Changes to a nanobody designed against SecB

Target, the protein-export protein SecB from Ruminobacter: MADEQLNPIFEILRIYNKDISLETPNSPHVFRSEWKPESKIDLDIKNDNVDPEHHVYEVNLRLTVTTKNAEDKVAFLCEVNQAALVHAENFGEEQLAHVLNATVPSILFPYARENISSLVNKASFPPFILQPLNFDAIYMQRQQAQAAKEQKEEQAEDK

Starting nanobody, numbered sequentially along the chain: QVQLQESGGGLVQAGGSLRLSCAASGNISDIDVMGWYRQAPGKEREFVAGITGSGITKYADSVKGRFTISRDNAKNTVYLQMNSLKPEDTAVYYCAVFIWRSLDTLRFTLYWGQGTQVTVSS

Co-folded model of the target and the binder:
């Protein structure tokens, strides 16, 4: 009897926004100041197993961009929760974690990037384009950071 | 609440060297990444190099072997030693800090400096 190895299944079923927000708390007065922006970008990646029987996950990529002008006043605050429904089956535990935390976020990021750029344009501020992010590299850095944190905690406890 | 200050840019002839510095204020831990991006006129900002507090480094292919990143954890300062500079390296160089907010739930924040100009003449 030949062993049957189940092939991994990966399919994006749907891509959608769960929420989009734009706030411009200092308009119109901020338009009178010289444009000297400083931006902070917060990212939050979350996954939910929304149908365990059929191996369907919801992957959420939440981006929050806060841009302040020269006088430390918020010009805009944009938030986008870009989501996907994903069928992911026959992955090992680590492979599945990589798919949900890196591969799917990589697919979602251009959608979220476009949404942020569009919102900033609608707010009448100069063009804002998020730089590309390498989510595979970010996930690997997370794995390395977690291992280093656990090793330091073990060494402190042993001493 | 992290603030970044770049320095060390300037004009240099091709084949020359420069060392960039970036001092960060605020809380930056060993697991956080400090690094550099650059933006040439008319191009998108691109990754150059990054380093963790434990010394793990990553470089863009275009700079491997010519650039060296290092970090002084006590001073919250990252350095970029740029050797064998080419006119194609001309750009504004931005210090960047990648702060982990949660490893368990994959939350992080990116901060950017204001940039320092590097110009490489032929």
């Amino acid at each position: 009897m030949a062993d049957e190895q189940l092939n991994p299944i990966f399919e994006i079923l749907r891509i959608y926004n769960k929420d989009i927000s734009l706030e411009t708390p200092n308009s119109p007065h901020v338009f009178r100041s010289e444009w000297k922006p400083e931006s902070k970008i917060d990212l939050d990646i979350k996954n939910d197993n929304v149908d365990p029987e059929h191996h369907v996950y919801e992957v959420n990529l939440r981006l929050t961009v806060t841009t302040k002008n020269a006088e430390d006043k918020v010009a805009f605050l944009c938030e986008v929760n870009q989501a996907a429904l994903v069928h992911a089956e026959n992955f090992g535990e680590e492979q599945l974690a990589h798919v949900l935390n890196a591969t799917v976020p990589s697919i979602l990021f251009p959608y979220a990037r476009e949404n942020i750029s569009s919102l900033v344009n609608k707010a009448s501020f100069p063009p804002f384009i998020l730089q590309p992010l390498n989510f595979d590299a970010i996930y690997m850095q997370r794995q390395q950071a977690q291992a280093a944190k656990e090793q330091k905690e073990e060494q402190a406890e042993d001493k | 609440q992290v603030q970044l200050q770049e320095s060390g840019g300037g004009l240099v002839q091709a084949g020359g060297s420069l060392r960039l510095s970036c001092a960060a204020s605020g809380n930056i831990s060993d697991i956080d990444v400090m690094g550099w991006y650059r933006q040439a006129p008319g191009k998108e900002r691109e990754f150059v190099a990054g380093i963790t507090g434990s010394g793990i480094t990553k470089y863009a292919d275009s700079v491997k072997g010519r650039f060296t990143i290092s970090r002084d954890n006590a001073k919250n300062t990252v350095y970029l030693q740029m050797n064998s500079l080419k006119p194609e390296d001309t750009a504004v160089y931005y210090c960047a800090v990648f702060i982990w907010r949660s490893l368990d739930t994959l939350r992080f924040t990116l901060y950017w400096g204001q940039g320092t100009q590097v110009t490489v003449s032929s």

All structures and binding effects described here were computed, and none was measured.

The first variant changed K to G at position 58 and L to Q at position 106, and predicted affinity fell relative to the starting design. Binder Q106 kept the backbone hydrogen bond to target I45 and added a bond to N101, but lost Y139, which may prefer a nonpolar neighbor. The start remained the incumbent.

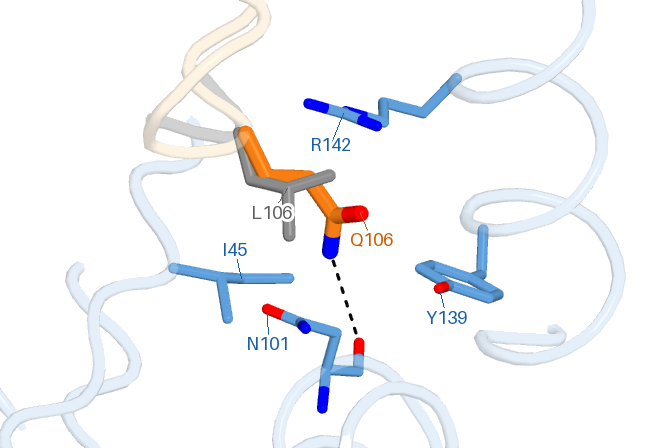
L to Q at position 106 (old side chain gray, new orange), with target I45, N101, Y139 and R142 in blue. The close-ups each come from a single predicted structure, whose polar contacts are dashed; the text goes by what most predictions agree on, which may be fewer bonds.

Changing D to E at position 104, L to M at position 110 and Y to S at position 111 was predicted to destabilize the complex greatly. Binder M110 kept leucine's contacts, but S111 no longer lay against target K40, and neighboring binder W112 lost target Q131. Removing the aromatic ring may have loosened this end of CDR3.

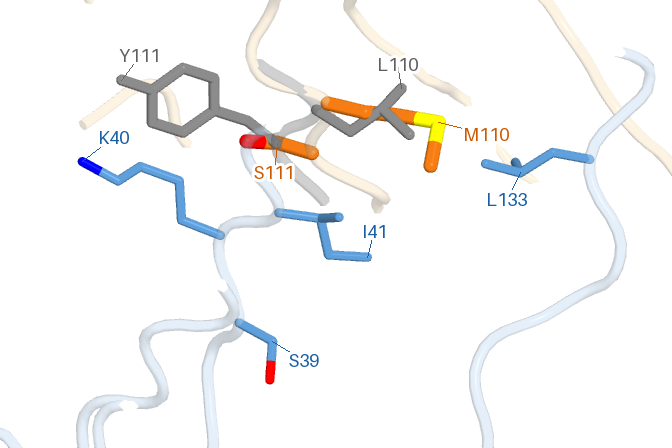
L to M at position 110 and Y to S at position 111, with target S39, K40, I41 and L133.

With L to W at position 103, T to N at position 105 and L to E at position 106, predicted affinity held about level. In a shifted pose, binder W103 reached target K149 and binder N105 hydrogen-bonded to target D44, perhaps offsetting the glutamate's loss of target N101 and Y139. The incumbent stayed.

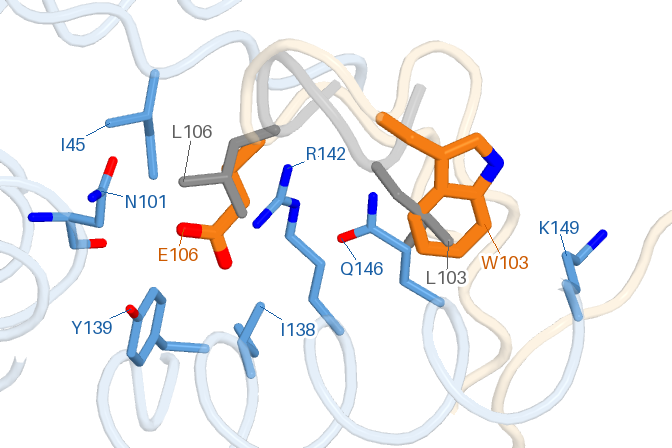
L to E at position 106 and L to W at position 103, with target I45, Y139, R142 and K149.

The next variant combined T to F at position 105, R to Y at position 107 and Y to R at position 111, and predicted affinity fell steeply. It could not be placed reliably on the target, so contacts offered no explanation.

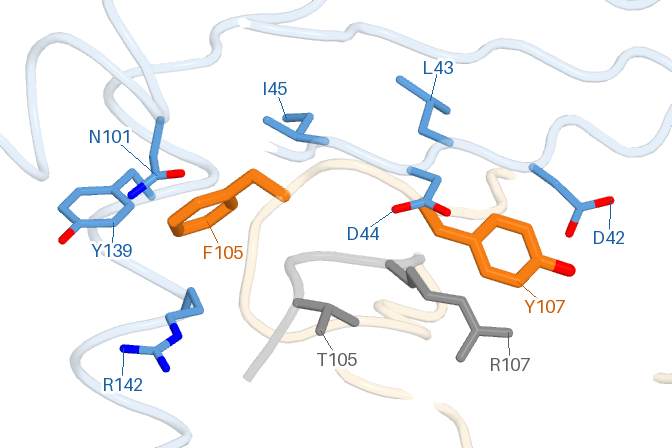
R to Y at position 107 and T to F at position 105, overlaid on the incumbent's pose near target D44 and I45.

Pairing I to L at position 56 with L to D at position 110 was predicted to destabilize the complex severely. Binder L110 had made a backbone hydrogen bond with target I41 and rested against L133. Aspartate lost the bond and only grazed these residues, probably because a charge suits their nonpolar surface poorly. The pose shifted, and new contacts from binder L56 did not compensate.

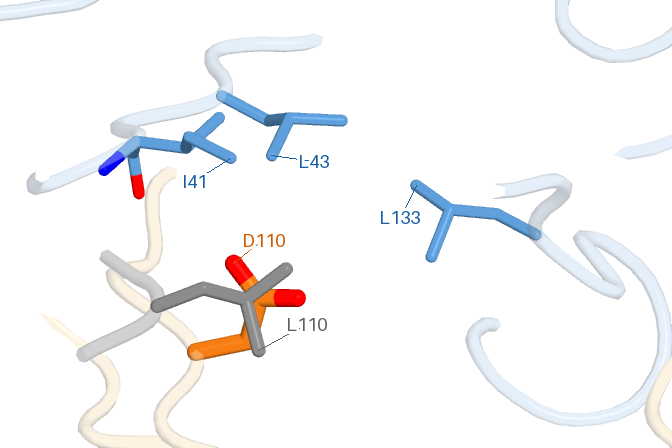
L to D at position 110, with target I41, L43 and L133.

After R to L at position 107 and Y to W at position 111, predicted affinity fell. The new side chains still met target D44 and K40, respectively, but the pose moved, separating binder W100 from target I138 and binder W112 from target Q131. The cost may therefore have been indirect.

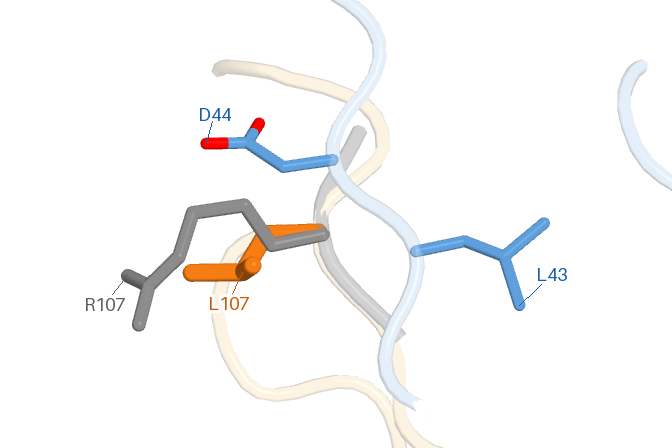
R to L at position 107, with target L43 and D44.

Changing F to I at position 108, T to K at position 109 and L to E at position 110 sharply lowered predicted affinity, and no dependable pose emerged. The original residues had paired with the target strand at I41 and L43 and covered L133 and I138, an arrangement that the added charges and smaller side chain at 108 plausibly disrupted.

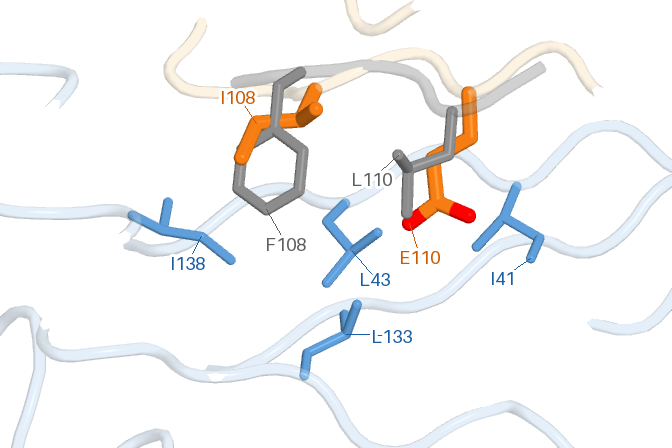
F to I at position 108 and L to E at position 110, overlaid on the incumbent's pose near target I41, L43, L133 and I138.

A variant with I to V at position 31, L to V at position 103 and Y to L at position 111 was predicted to destabilize the complex greatly. These side chains lost packing against target A145, R142 and K40, respectively, suggesting that the smaller replacements lacked reach. New salt bridges elsewhere did not make up the difference.

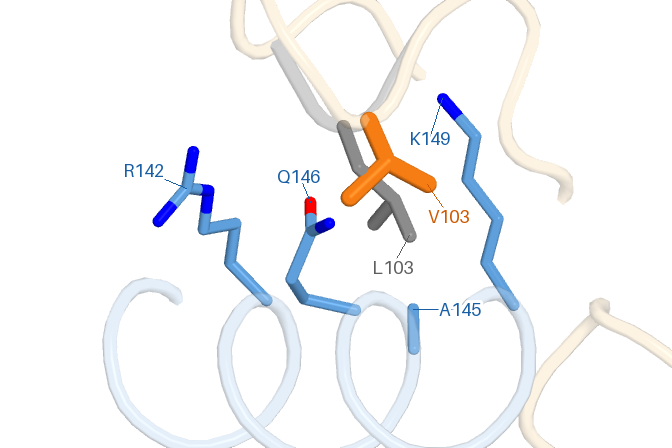
L to V at position 103, with target R142, A145, Q146 and K149.

D to E at position 30 and L to Y at position 110 left predicted affinity essentially unchanged and were not kept. Binder E30 lost the salt bridge to target K152, while binder Y110 preserved the contacts with target I41 and L133. That site apparently had room for a ring.

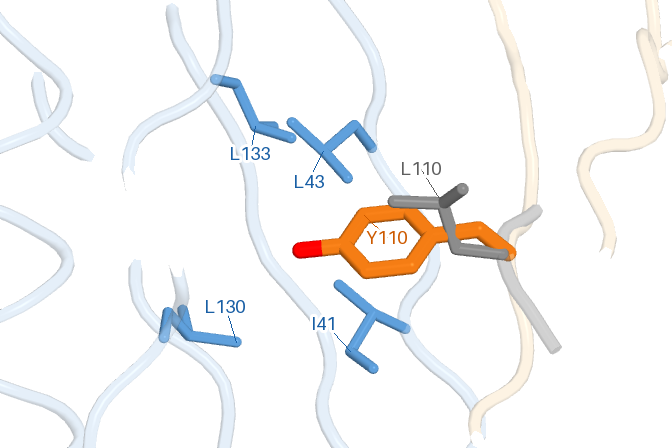
L to Y at position 110, with target I41, L43, L130 and L133.

Together, T to N at position 105 and L to I at position 106 were predicted to stabilize the complex, and this variant became the incumbent. Binder I106 kept the backbone bond to target I45 and the packing against Y139 and R142, while binder N105 made little contact. Binder R101 gained a salt bridge to target D42 and a hydrogen bond to the L43 backbone. Beta-branched isoleucine may suit strand pairing while retaining leucine's bulk, though neither change was tested alone.

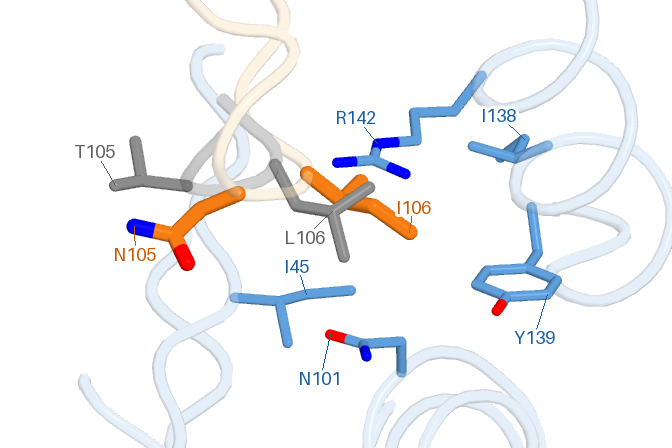
L to I at position 106 and T to N at position 105, with target I45, N101, Y139 and R142.

On this new background, N to H at position 105 and Y to G at position 111 lowered predicted affinity. The histidine gained target D44 and K46, but the glycine gave up target K40, and binder R101 lost its new bonds. Glycine's flexibility may also have weakened the strand pairing.

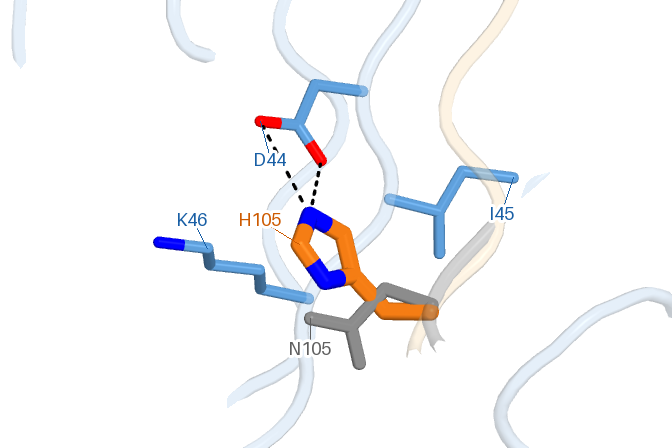
N to H at position 105, with target D44, I45 and K46.

With F to Y at position 98, F to W at position 108 and L to F at position 110, predicted affinity fell far below the incumbent's. The backbone pairing survived, but binder W108 no longer nestled against target L43. Enlarging all three side chains may have crowded the interface, though the modest contact changes hardly explained so large a fall.

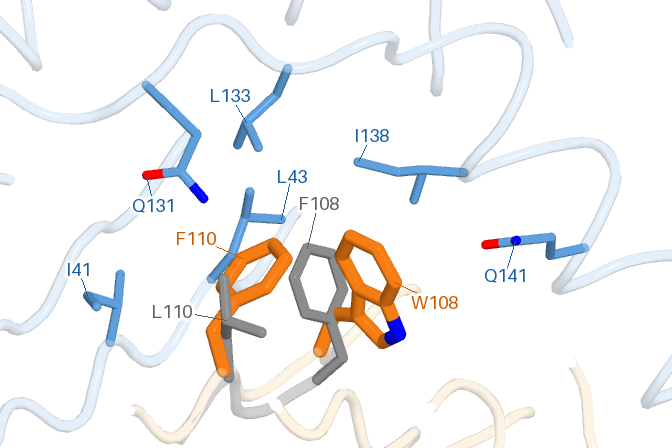
F to W at position 108 and L to F at position 110, with target I41, L43, L133 and I138.

L to G at position 103 with F to W at position 108 was predicted to destabilize the complex strongly. Here the tryptophan contacted target L43, L133 and I138, but the glycine lost the hydrogen bond to target R142 and the packing against A145 and Q146. Releasing that helix probably contributed.

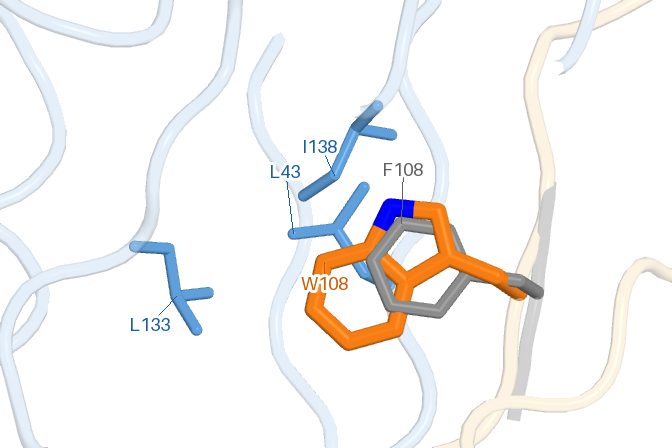
F to W at position 108, with target L43, L133 and I138.

Another variant carried F to Y at position 98, L to K at position 103 and Y to L at position 111, and predicted affinity fell sharply. Binder K103 traded leucine's helix packing for a place near target K149, where the positive charges likely repelled. Binder W112 also lost a backbone hydrogen bond with target S39.

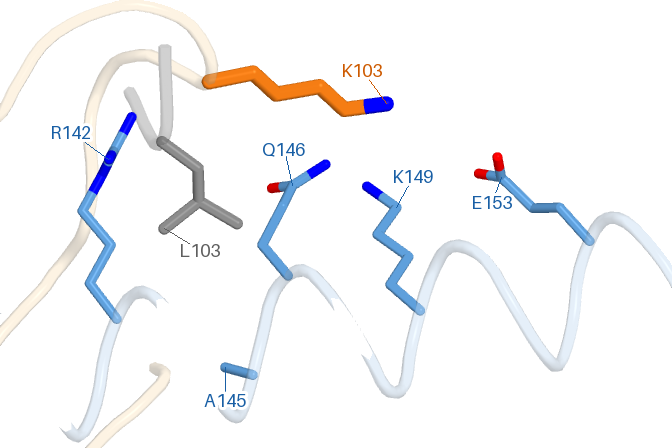
L to K at position 103, with target R142, A145, Q146 and K149.

In CDR2, I to S at position 56, T to A at position 57 and K to Y at position 58 raised predicted affinity, and all three entered the incumbent. None of the old residues had held a steady contact. Now binder S56 met target Q144, which binder A57 also brushed, and binder Y58 lay against target A137 and M140. Framework Y37 gained target L133 and N134, although binder R101 let go of target D42 and L43. A ring covering nonpolar helix residues could explain the gain, but its share was not isolated.

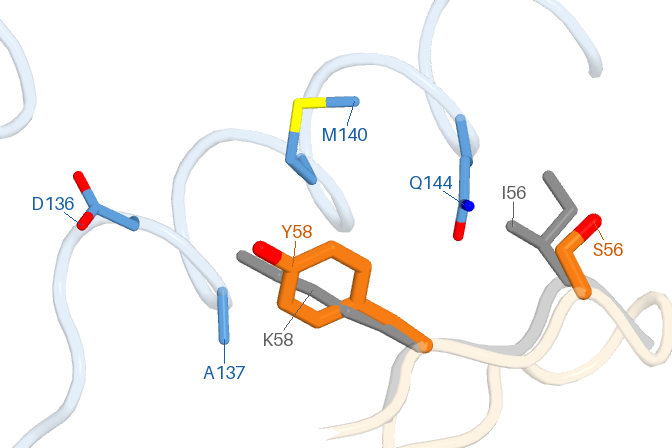
K to Y at position 58 and I to S at position 56, with the old binder overlaid on the new pose near target A137, M140 and Q144.

Changing F to L at position 98, N to T at position 105 and R to K at position 107 was predicted to leave stability about the same, so the incumbent stayed. Binder L98 still met target I138 and binder K107 still met target D44, consistent with similar chemistry doing the same job.

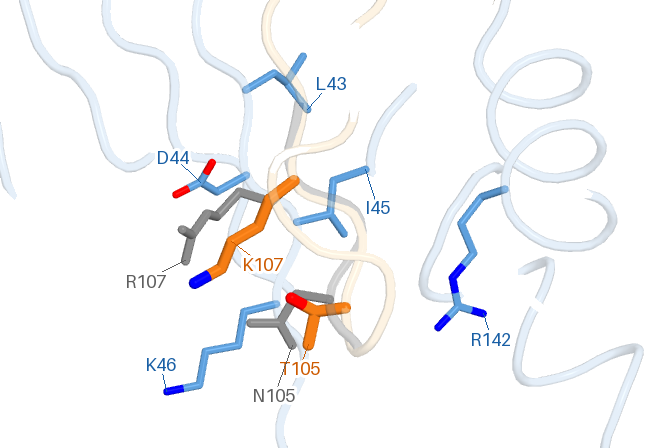
N to T at position 105 and R to K at position 107, with target D44, I45 and R142.

After I to V at position 106, R to D at position 107 and Y to M at position 111, predicted affinity fell. The valine held target I45 but lost N101, Y139 and R142, apparently too small to span the site. The aspartate put a negative charge beside target D44, while the methionine kept contact with target K40.

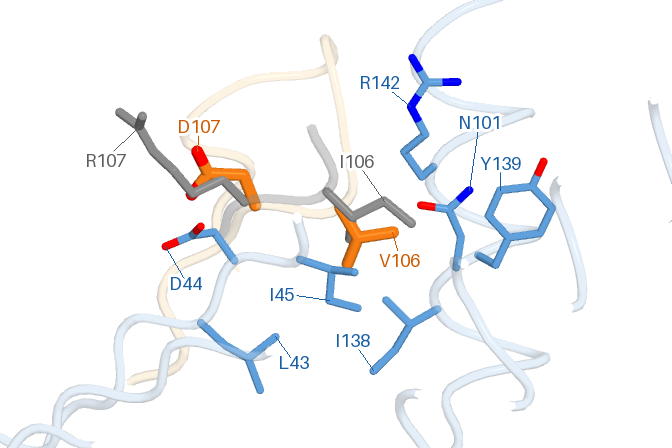
I to V at position 106 and R to D at position 107, with target D44, I45, N101, Y139 and R142.

S to D at position 56, N to Y at position 105 and R to E at position 107 made little difference to predicted affinity and were not adopted. Binder D56 kept target Q144. Binder E107 brought a like charge near target D44, but binder R101 formed salt bridges with target D42 and D44, possibly balancing the repulsion.

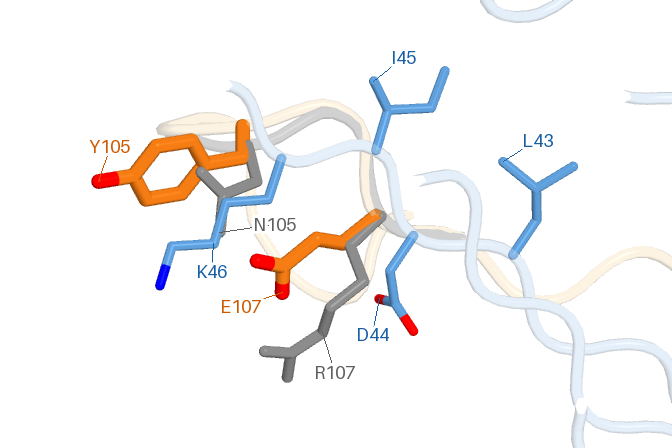
R to E at position 107 and N to Y at position 105, with target L43, D44, I45 and K46.

The best design overall carried S56, A57, Y58, N105 and I106, with a confidently modelled interface and predicted affinity far above that of the start: QVQLQESGGGLVQAGGSLRLSCAASGNISDIDVMGWYRQAPGKEREFVAGITGSGSAYYADSVKGRFTISRDNAKNTVYLQMNSLKPEDTAVYYCAVFIWRSLDNIRFTLYWGQGTQVTVSS

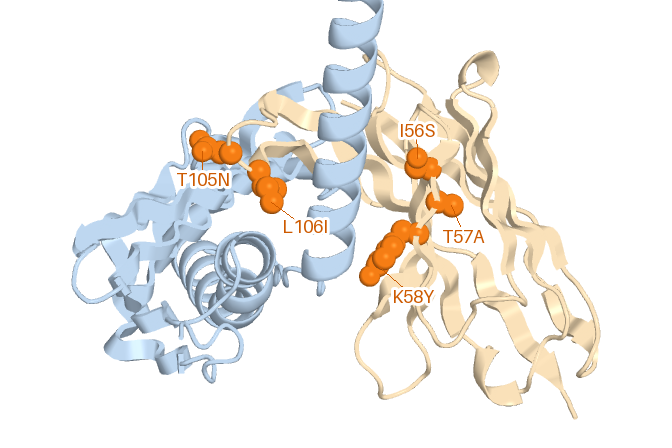
The final complex, with the target pale blue, the binder pale orange and side chains that differ from the start as orange spheres.

Taken together, the predictions favored a CDR3 whose positions 106, 108 and 110 paired through the backbone with target I45, L43 and I41 while covering the adjacent nonpolar surface. The preferred side chains were isoleucine at 106, phenylalanine at 108 and leucine at 110, where tyrosine was tolerated. Along the target helix, they favored retaining binder W100 and a large nonpolar residue at 103, leucine or tryptophan, and extending the interface with a small polar residue at 56 and tyrosine at 58. Binder Y111, against target K40, appeared worth keeping, since every variant replacing it lost predicted affinity, though always alongside other changes.

Binder positions 105 and 107 were more permissive. With the same caution about combined changes, the predictions disfavored acidic residues at 110, isoleucine or tryptophan at 108, valine at 106, and a small or positively charged residue at 103.